# Reshaping a minibinder against a beta-xylosidase

One phenylalanine on our target, a beta-xylosidase from Thermaceae, lay where a strand and a helix of the binder met. Nothing here was measured: both the structures and the effects on binding were predicted by computer.

The target sequence, possibly one domain of the enzyme: MARRLQDFYAEAETALEFEPQNFQQMAGLVCFYDTGNWVYLRVSRDEQLGKTLNILTCDNGHYDEPLAQEIPIEGLGRVYLRVRFARETFSFAYSANGQDWQPIPLQFPAYKLSDDYCRGLGFTGTFIGLCAQDLSGSRLPADFDFFSYRAKE

The starting 68-residue minibinder: RRYTMYGDVSLLFLNEEGTKAIVLDELDDGKFKVDVEDGDEVSTYYMDKLFSDISSEDIMELSEKYLN

Folding the sequences together gives this model.
């Protein structure tokens, strides 16, 4: 969603078909303020674990990977990704079928993607979008079957 | 609706209805282009700014201009 998040409750979902060959190829669902401030649920490939999900963060330019281990998803040709904002926090989940969701056990403070925290221009906010990267230069396609957004007043 | 993304670094944002999109792609010189998708029509704009400098204000301005 390319609009400011102004709702206490919002949810975004996508279904991703992506077959990474190395760790430099990524695709997923991003909560984005600017290039120094974002939280990214992505599919990539780990040399030992194979195809995985991980959460990557940037907090005023400080990069982190807060999960202790990447989540193996080898064998899933399609993975559903979801972010849910509830008042002061947001969290992610994934699903193999779009119905039975596995929560990822991290919560992120929503204020860290705001003008007040990010030292931004003071009148903008969080956007939810899709991201794809191929730093290996092979132009690997990332196919998002849909992208949906729902909010509550 | 299905979206296929390519390139070195790409960001895609949609309007709430899912009928229009902006796709921001990093170029070889480190700048970026914006593809505006409106149904079957695609318009491309080359921005005189580094991809690494994209801000929330940039996304808001592009969204207001192209995602109504």
């Amino acid at each position: 969603m390319a609009r400011r998040l102004q709702d206490f409750y919002a949810e975004a979902e996508t279904a991703l078909e992506f077959e990474p060959q190395n760790f430099q190829q990524m695709a997923g669902l991003v909560c984005f303020y600017d290039t120094g401030n974002w939280v990214y649920l992505r599919v990539s490939r780990d040399e030992q674990l194979g195809k995985t999900l991980n959460i990557l963060t940037c907090d005023n330019g400080h990069y982190d990977e807060p999960l202790a281990q990447e989540i193996p998803i080898e064998g899933l040709g399609r993975v559903y990704l979801r972010v849910r904002f509830a008042r002061e926090t947001f969290s992610f989940a994934y699903s193999a079928n779009g119905q039975d969701w596995q929560p990822i056990p991290l919560q992120f403070p929503a204020y860290k993607l705001s003008d007040d925290y990010c030292r931004g221009l003071g009148f903008t906010g969080t956007f939810i979008g899709l991201c794809a990267q191929d730093l290996s230069g092979s132009r690997l396609p990332a196919d998002f079957d849909f992208f949906s957004y729902r909010a509550k007043e | 609706r299905r979206y296929t993304m390519y390139g070195d670094v790409s960001l895609l944002f949609l309007n709430e209805e899912g009928t229009k999109a902006i796709v921001l792609d990093e170029l070889d010189d480190g700048k970026f282009k914006v593809d505006v998708e409106d149904g079957d029509e695609v318009s491309t704009y080359y921005m005189d700014k580094l991809f690494s400098d994209i801000s929330s204000e940039d996304i808001m301005e592009l969204s207001e201009k192209y995602l109504n």

That phenylalanine was target Phe127. The binder's first strand paired with the target around Phe144, its second ran along target Leu130 to Ala132, and its helix reached target Phe32 and Tyr33. Each trial made several changes to the best binder so far, which I'll call the parent.

## Leucine 12 to glutamine, isoleucine 54 to tryptophan

The variant carrying Gln12 and Trp54 was predicted to engage the target far less strongly than the parent did. On the second strand, binder Leu12 had paired backbones with target Leu130 and rested against it, while loop residue Ile54 had touched target Phe32. No reliable pose emerged, so I can only suspect that polarity or bulk disturbed these hydrophobic contacts.

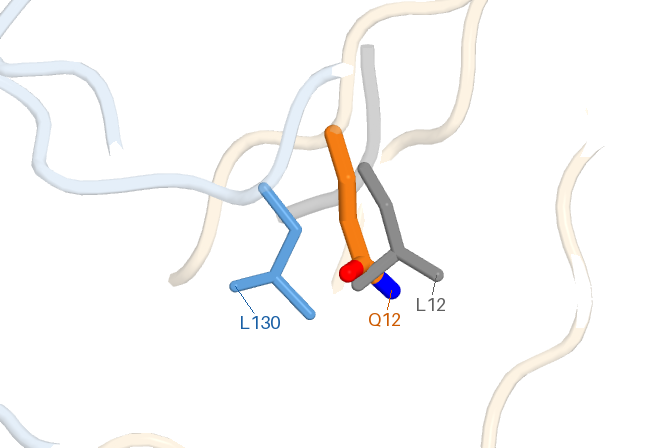
Leucine 12 to glutamine beside target Leu130, with the old side chain gray, the new orange and the target's residues blue. In every panel, a dashed line is a polar contact in that particular model; the text counts only contacts that most of the models share.

## Glutamate 16 to tryptophan, serine 56 to leucine, leucine 67 to phenylalanine

Here's the takeaway for Trp16, Leu56 and Phe67: predicted binding deteriorated sharply. In the binder's helix, Ser56 had nestled against target Tyr33 and Phe127 and hydrogen-bonded to the backbone of target Gly125. Binder Glu16 had touched target Met1, and binder Leu67 had grazed target Ala2. Leucine has no hydroxyl, which may have mattered, but the variant's placement was uncertain.

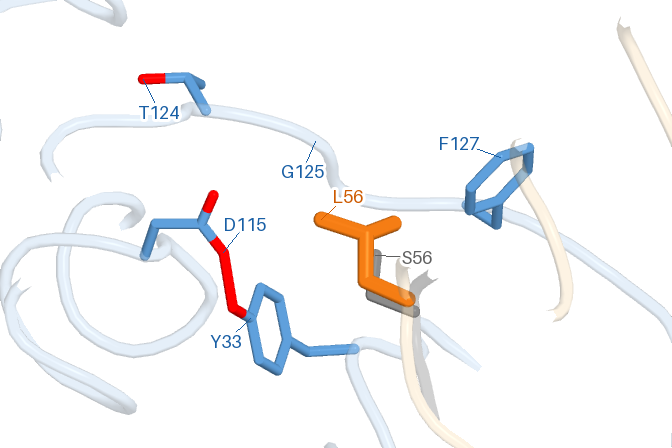
Serine 56 to leucine near target Tyr33, Gly125 and Phe127.

## Phenylalanine 13 to valine, glutamate 16 to glutamine

With Val13 and Gln16 in the binder, recognition of the target was expected to deteriorate greatly. The ring of binder Phe13 had spread from the second strand across a patch including target Phe32, Phe127 and Ile128. Valine scarcely reached target Phe127, binder Gln16 found no lasting partner, and binder Leu11 lost its packing. The smaller side chain probably left that patch underfilled.

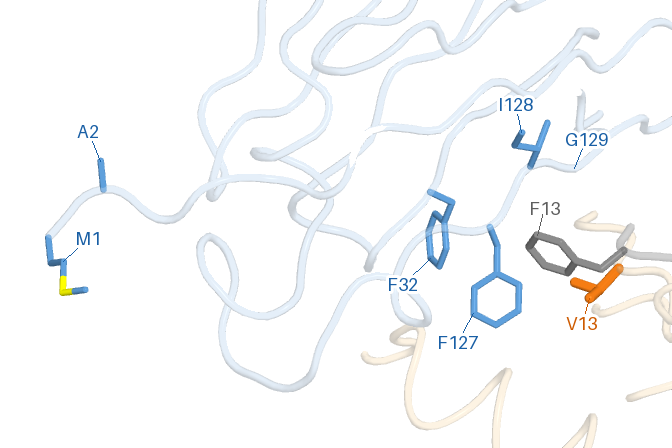
Phenylalanine 13 to valine near target Phe32, Phe127 and Ile128.

## Serine 56 to alanine, methionine 60 to leucine

The flag on Ala56 and Leu60 was a predicted affinity loss. Binder Leu60 lay against target Thr124 and Phe127, as methionine had. Binder Ala56 kept the backbone bond to target Tyr33 but lost the hydrogen bond to target Gly125, making the missing hydroxyl my first suspect.

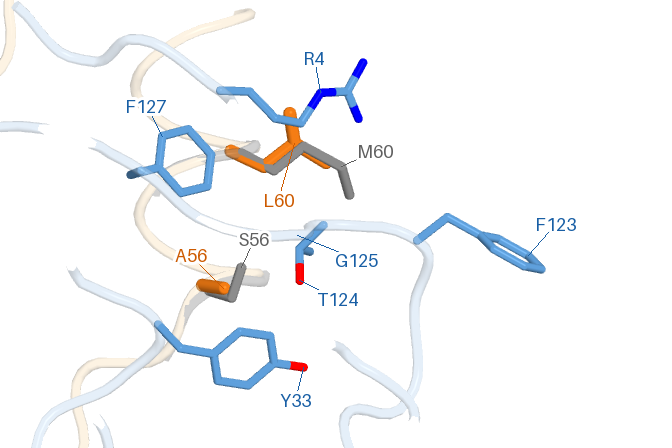
Serine 56 to alanine and methionine 60 to leucine near target Tyr33, Gly125 and Phe127.

## Arginine 1 to histidine, phenylalanine 13 to leucine

After taking His1 and Leu13, the binder showed a large loss in computed affinity relative to the parent, and no dependable pose. Binder Arg1 had only skimmed target Phe144 to Phe147, so the lost ring seemed the likelier cause. Leucine is hydrophobic too, but lacks that broad, flat face.

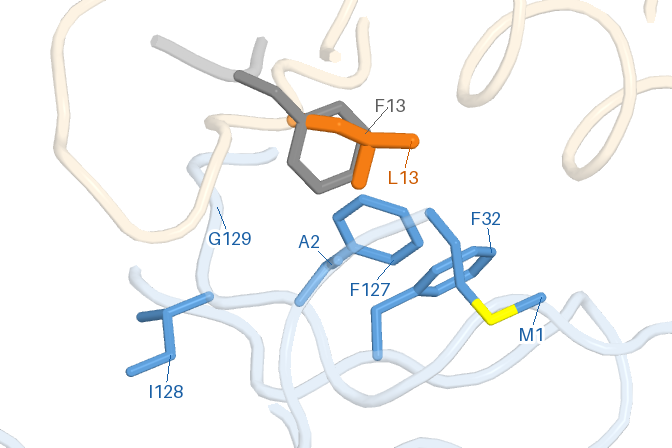
Phenylalanine 13 to leucine near target Phe32, Phe127 and Gly129.

## Serine 10 to threonine, serine 56 to aspartate

The variant with Thr10 and Asp56 was modelled as engaging the target far less strongly than the parent did. Binder Ser10, on the second strand, had paired backbones with target Ala132. A carboxylate at binder position 56 might have sat poorly beside the target's backbone and aromatic rings, though no trustworthy pose was available to check.

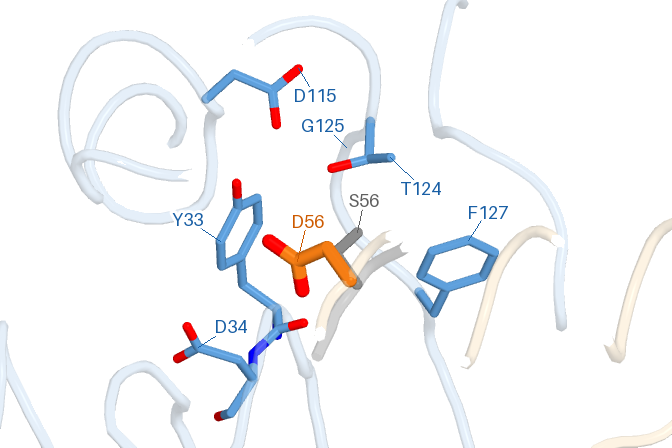
Serine 56 to aspartate, laid onto the parent's pose near target Tyr33, Asp34 and Gly125.

## Serine 56 to arginine, glutamate 57 to leucine, serine 63 to leucine

The takeaway for Arg56, Leu57 and Leu63 was that predicted binding deteriorated severely. Along the helix, binder Glu57 had touched target Leu121, and binder Ser63 had hydrogen-bonded to the backbone of target Ala2. The variant could not be placed reliably; lost hydroxyls or crowding by arginine were plausible reasons.

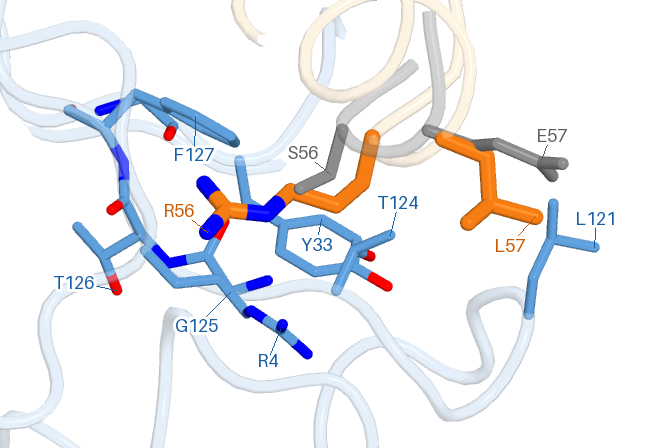
Serine 56 to arginine and glutamate 57 to leucine, laid onto the parent's pose near target Tyr33, Leu121 and Phe127.

## Leucine 11 to asparagine, glutamate 16 to arginine, isoleucine 59 to threonine

With Asn11, Arg16 and Thr59 in place, recognition was expected to deteriorate greatly. Binder Leu11 had covered target Phe32 and Cys131, and binder Ile59 had bridged target Phe32 and Phe127. Smaller polar side chains probably suited this oily surface poorly, although the new pose remained unresolved.

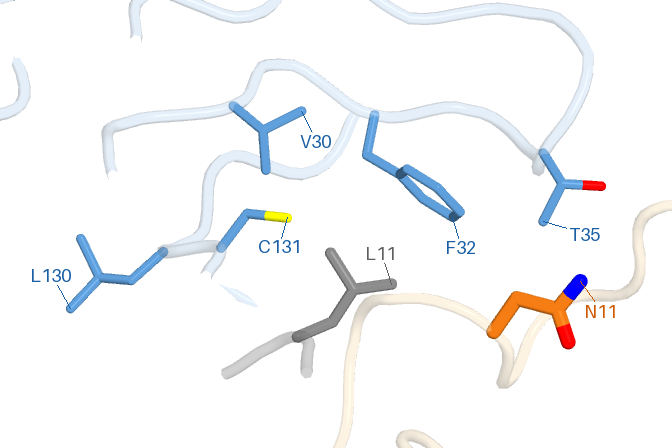
Leucine 11 to asparagine, laid onto the parent's pose near target Phe32 and Cys131.

## Methionine 5 to leucine, aspartate 8 to leucine, methionine 60 to arginine

The flag on Leu5, Leu8 and Arg60 was a predicted affinity gain, and all three were carried into a new parent. On the first strand, binder Leu5 kept methionine's contacts with target Leu130, Cys131, Ala132 and Phe144. In the following loop, Leu8 retained the backbone bond to target Asp134 while removing a negative charge beside it, perhaps easing repulsion. Binder Arg60 met target Phe123 instead of Thr124 and Phe127.

Elsewhere, binder Tyr3 gained packing with target Phe146, and binder Leu12 with target Phe147, while binder Arg2 let go of target Asp145. No single change could claim the credit.

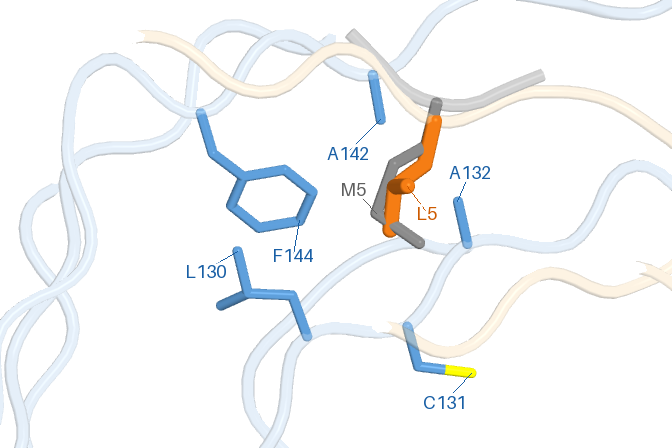
Methionine 5 to leucine among target Leu130, Ala132 and Phe144.

## Tyrosine 3 to isoleucine, valine 9 to methionine, glutamate 16 to aspartate

After taking Ile3, Met9 and Asp16, the binder showed a loss in predicted affinity relative to its new parent. Binder Ile3 kept the backbone bond to target Phe144 but gave up the ring's contacts with target Leu130, Phe146 and Phe147. Binder Met9 still touched target Gln133, while the shorter Asp16 nearly lost hold of target Tyr149. Reduced packing was a plausible explanation.

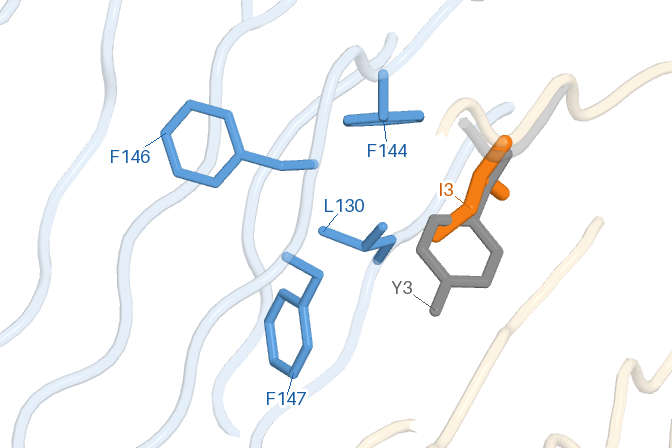
Tyrosine 3 to isoleucine near target Leu130, Phe146 and Phe147.

## Arginine 1 to tyrosine, leucine 14 to alanine

The variant with Tyr1 and Ala14 was predicted to engage the target more strongly than the parent did, and so replaced it. Where arginine had hardly made contact, binder Tyr1 hydrogen-bonded to target Glu17 and lay against target Glu17, Asp143 and Asp145. Binder Ala14 still reached target Phe147.

Binder Arg2 traded salt bridges with target Glu17 and Asp143 for a backbone bond to target Phe144, and binder Ser56 and Arg60 gained contact with target Phe127. The new contacts apparently outweighed the lost ones, though neither change was tested alone.

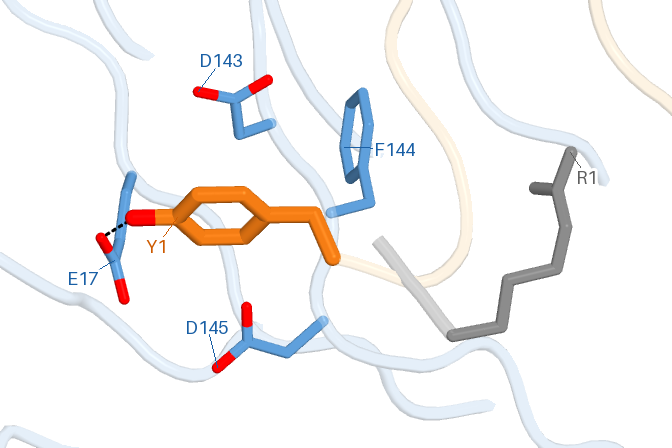
Arginine 1 to tyrosine near target Glu17, Asp143 and Asp145, with the old binder laid onto the new pose.

## Leucine 12 to methionine, serine 56 to proline

Here's the takeaway for Met12 and Pro56: modelled binding deteriorated steeply. Binder Met12 kept target Leu130 but lost target Phe147. Binder Pro56 touched target Tyr33 without serine's hydrogen bonds to it, consistent with proline having neither an amide hydrogen nor a hydroxyl. Binder Tyr1 also slipped off target Glu17 and Asp143.

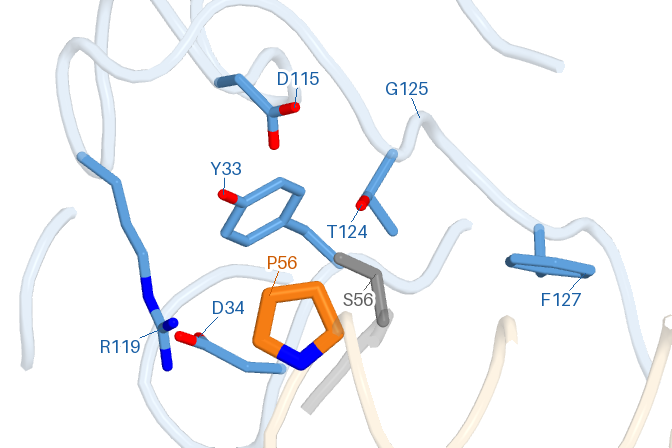
Serine 56 to proline near target Tyr33, Asp34 and Thr124.

## Glycine 7 to tyrosine, alanine 14 to tryptophan, serine 56 to phenylalanine

With Tyr7, Trp14 and Phe56 installed, recognition was expected to deteriorate greatly. In the parent, loop residue Gly7 had made a backbone bond to target Asp134, Ala14 had met target Phe147, and Ser56 had held target Tyr33. Large rings at these positions may have crowded the interface, but no convincing pose showed how.

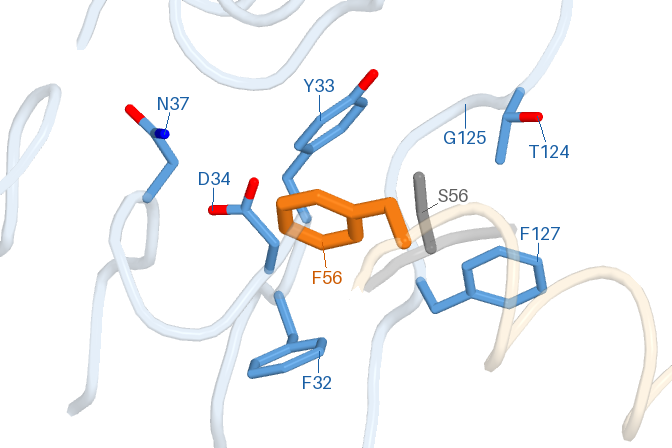
Serine 56 to phenylalanine, laid onto the parent's pose near target Tyr33 and Phe127.

## Valine 9 to tryptophan, leucine 11 to phenylalanine, serine 56 to tyrosine

The flag on Trp9, Phe11 and Tyr56 was a large predicted affinity loss. Yet binder Trp9 added target Cys131 and Leu135, binder Phe11 added target Val30, and binder Tyr56 hydrogen-bonded to target Thr124. Binder Phe13 did lose target Phe32, and a hydrogen bond to target Tyr33 disappeared, but the contacts did not fully explain so large a drop.

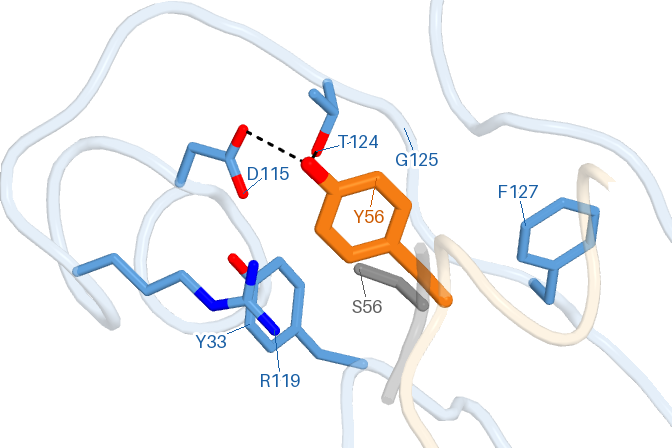
Serine 56 to tyrosine near target Tyr33, Thr124 and Phe127.

## Leucine 8 to methionine, phenylalanine 51 to isoleucine, aspartate 53 to lysine

After taking Met8, Ile51 and Lys53, the binder showed a large loss in computed affinity relative to the parent. Binder Met8 kept its backbone bond but lost leucine's contact with target Leu135, and binder Ser56 came off target Phe127. Binder loop positions 51 and 53 merely brushed target Thr35 before and after, leaving the size of the loss unexplained.

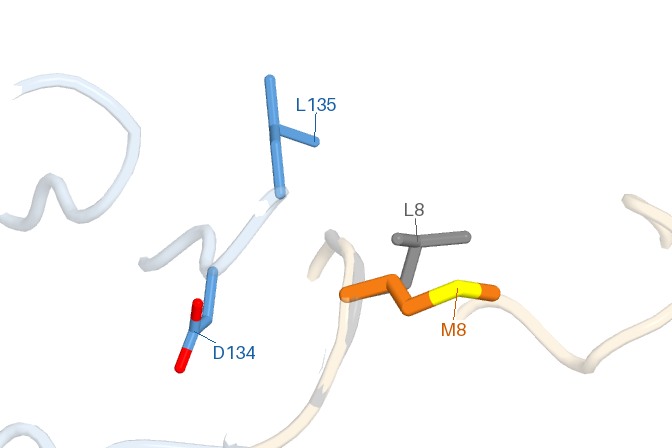
Leucine 8 to methionine beside target Asp134 and Leu135.

## Leucine 5 to methionine, leucine 8 to asparagine

The variant with Met5 and Asn8 was predicted to engage the target less strongly than the parent did. The restored methionine had the same partners as leucine. Binder Asn8 kept the backbone bond to target Asp134 but lost target Leu135, again suggesting that this hydrophobic contact helped.

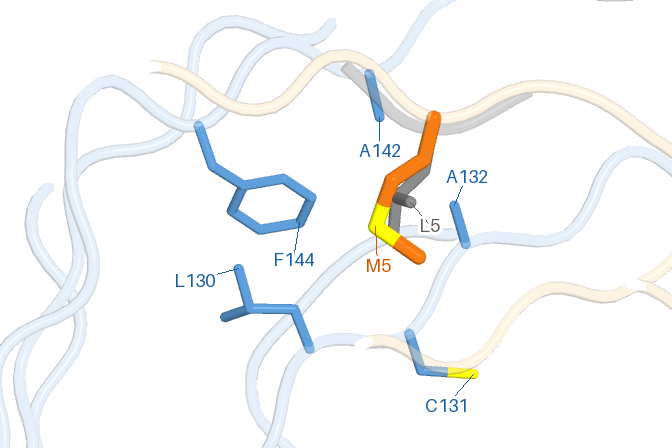
Leucine 5 to methionine among target Leu130, Ala132 and Phe144.

## What this target wanted

The best design combined arginine 1 to tyrosine, methionine 5 to leucine, aspartate 8 to leucine, leucine 14 to alanine and methionine 60 to arginine. Its interface was confidently modelled, and its predicted binding far exceeded the start's.

Its sequence: YRYTLYGLVSLLFANEEGTKAIVLDELDDGKFKVDVEDGDEVSTYYMDKLFSDISSEDIRELSEKYLN

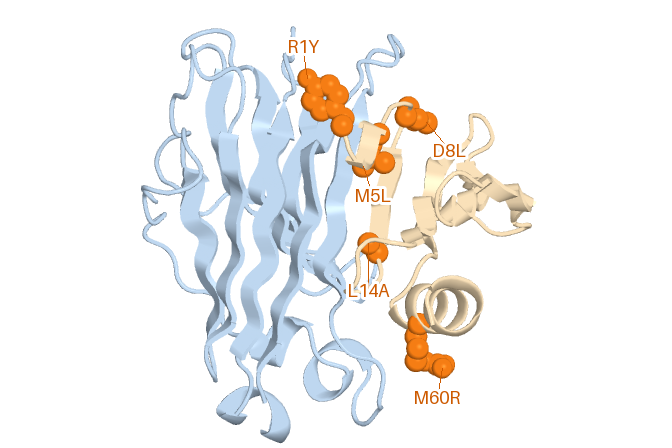
The final complex, with the target pale blue, the binder pale orange and side chains that differ from the start as orange spheres.

Because changes always came in groups, the lessons for single positions remain inferences. The predictions favored binder strands paired with the target's backbone, alongside a hydrophobic cover over target Phe32 and Phe127: aromatic Phe13 with aliphatic Leu11, Ile54 and Ile59 from the binder. They also favored binder Leu5 and Leu12 against target Leu130, binder Leu8 beside target Leu135, binder Tyr3 against target Phe147, and binder Tyr1 at the acidic patch around target Glu17.

At binder position 56 they favored the small, hydrogen-bonding serine, since every variant replacing it fared worse. They argued against shrinking the binder's rings at positions 3 and 13, making its hydrophobic cover polar, or adding bulk simply to touch more of the target.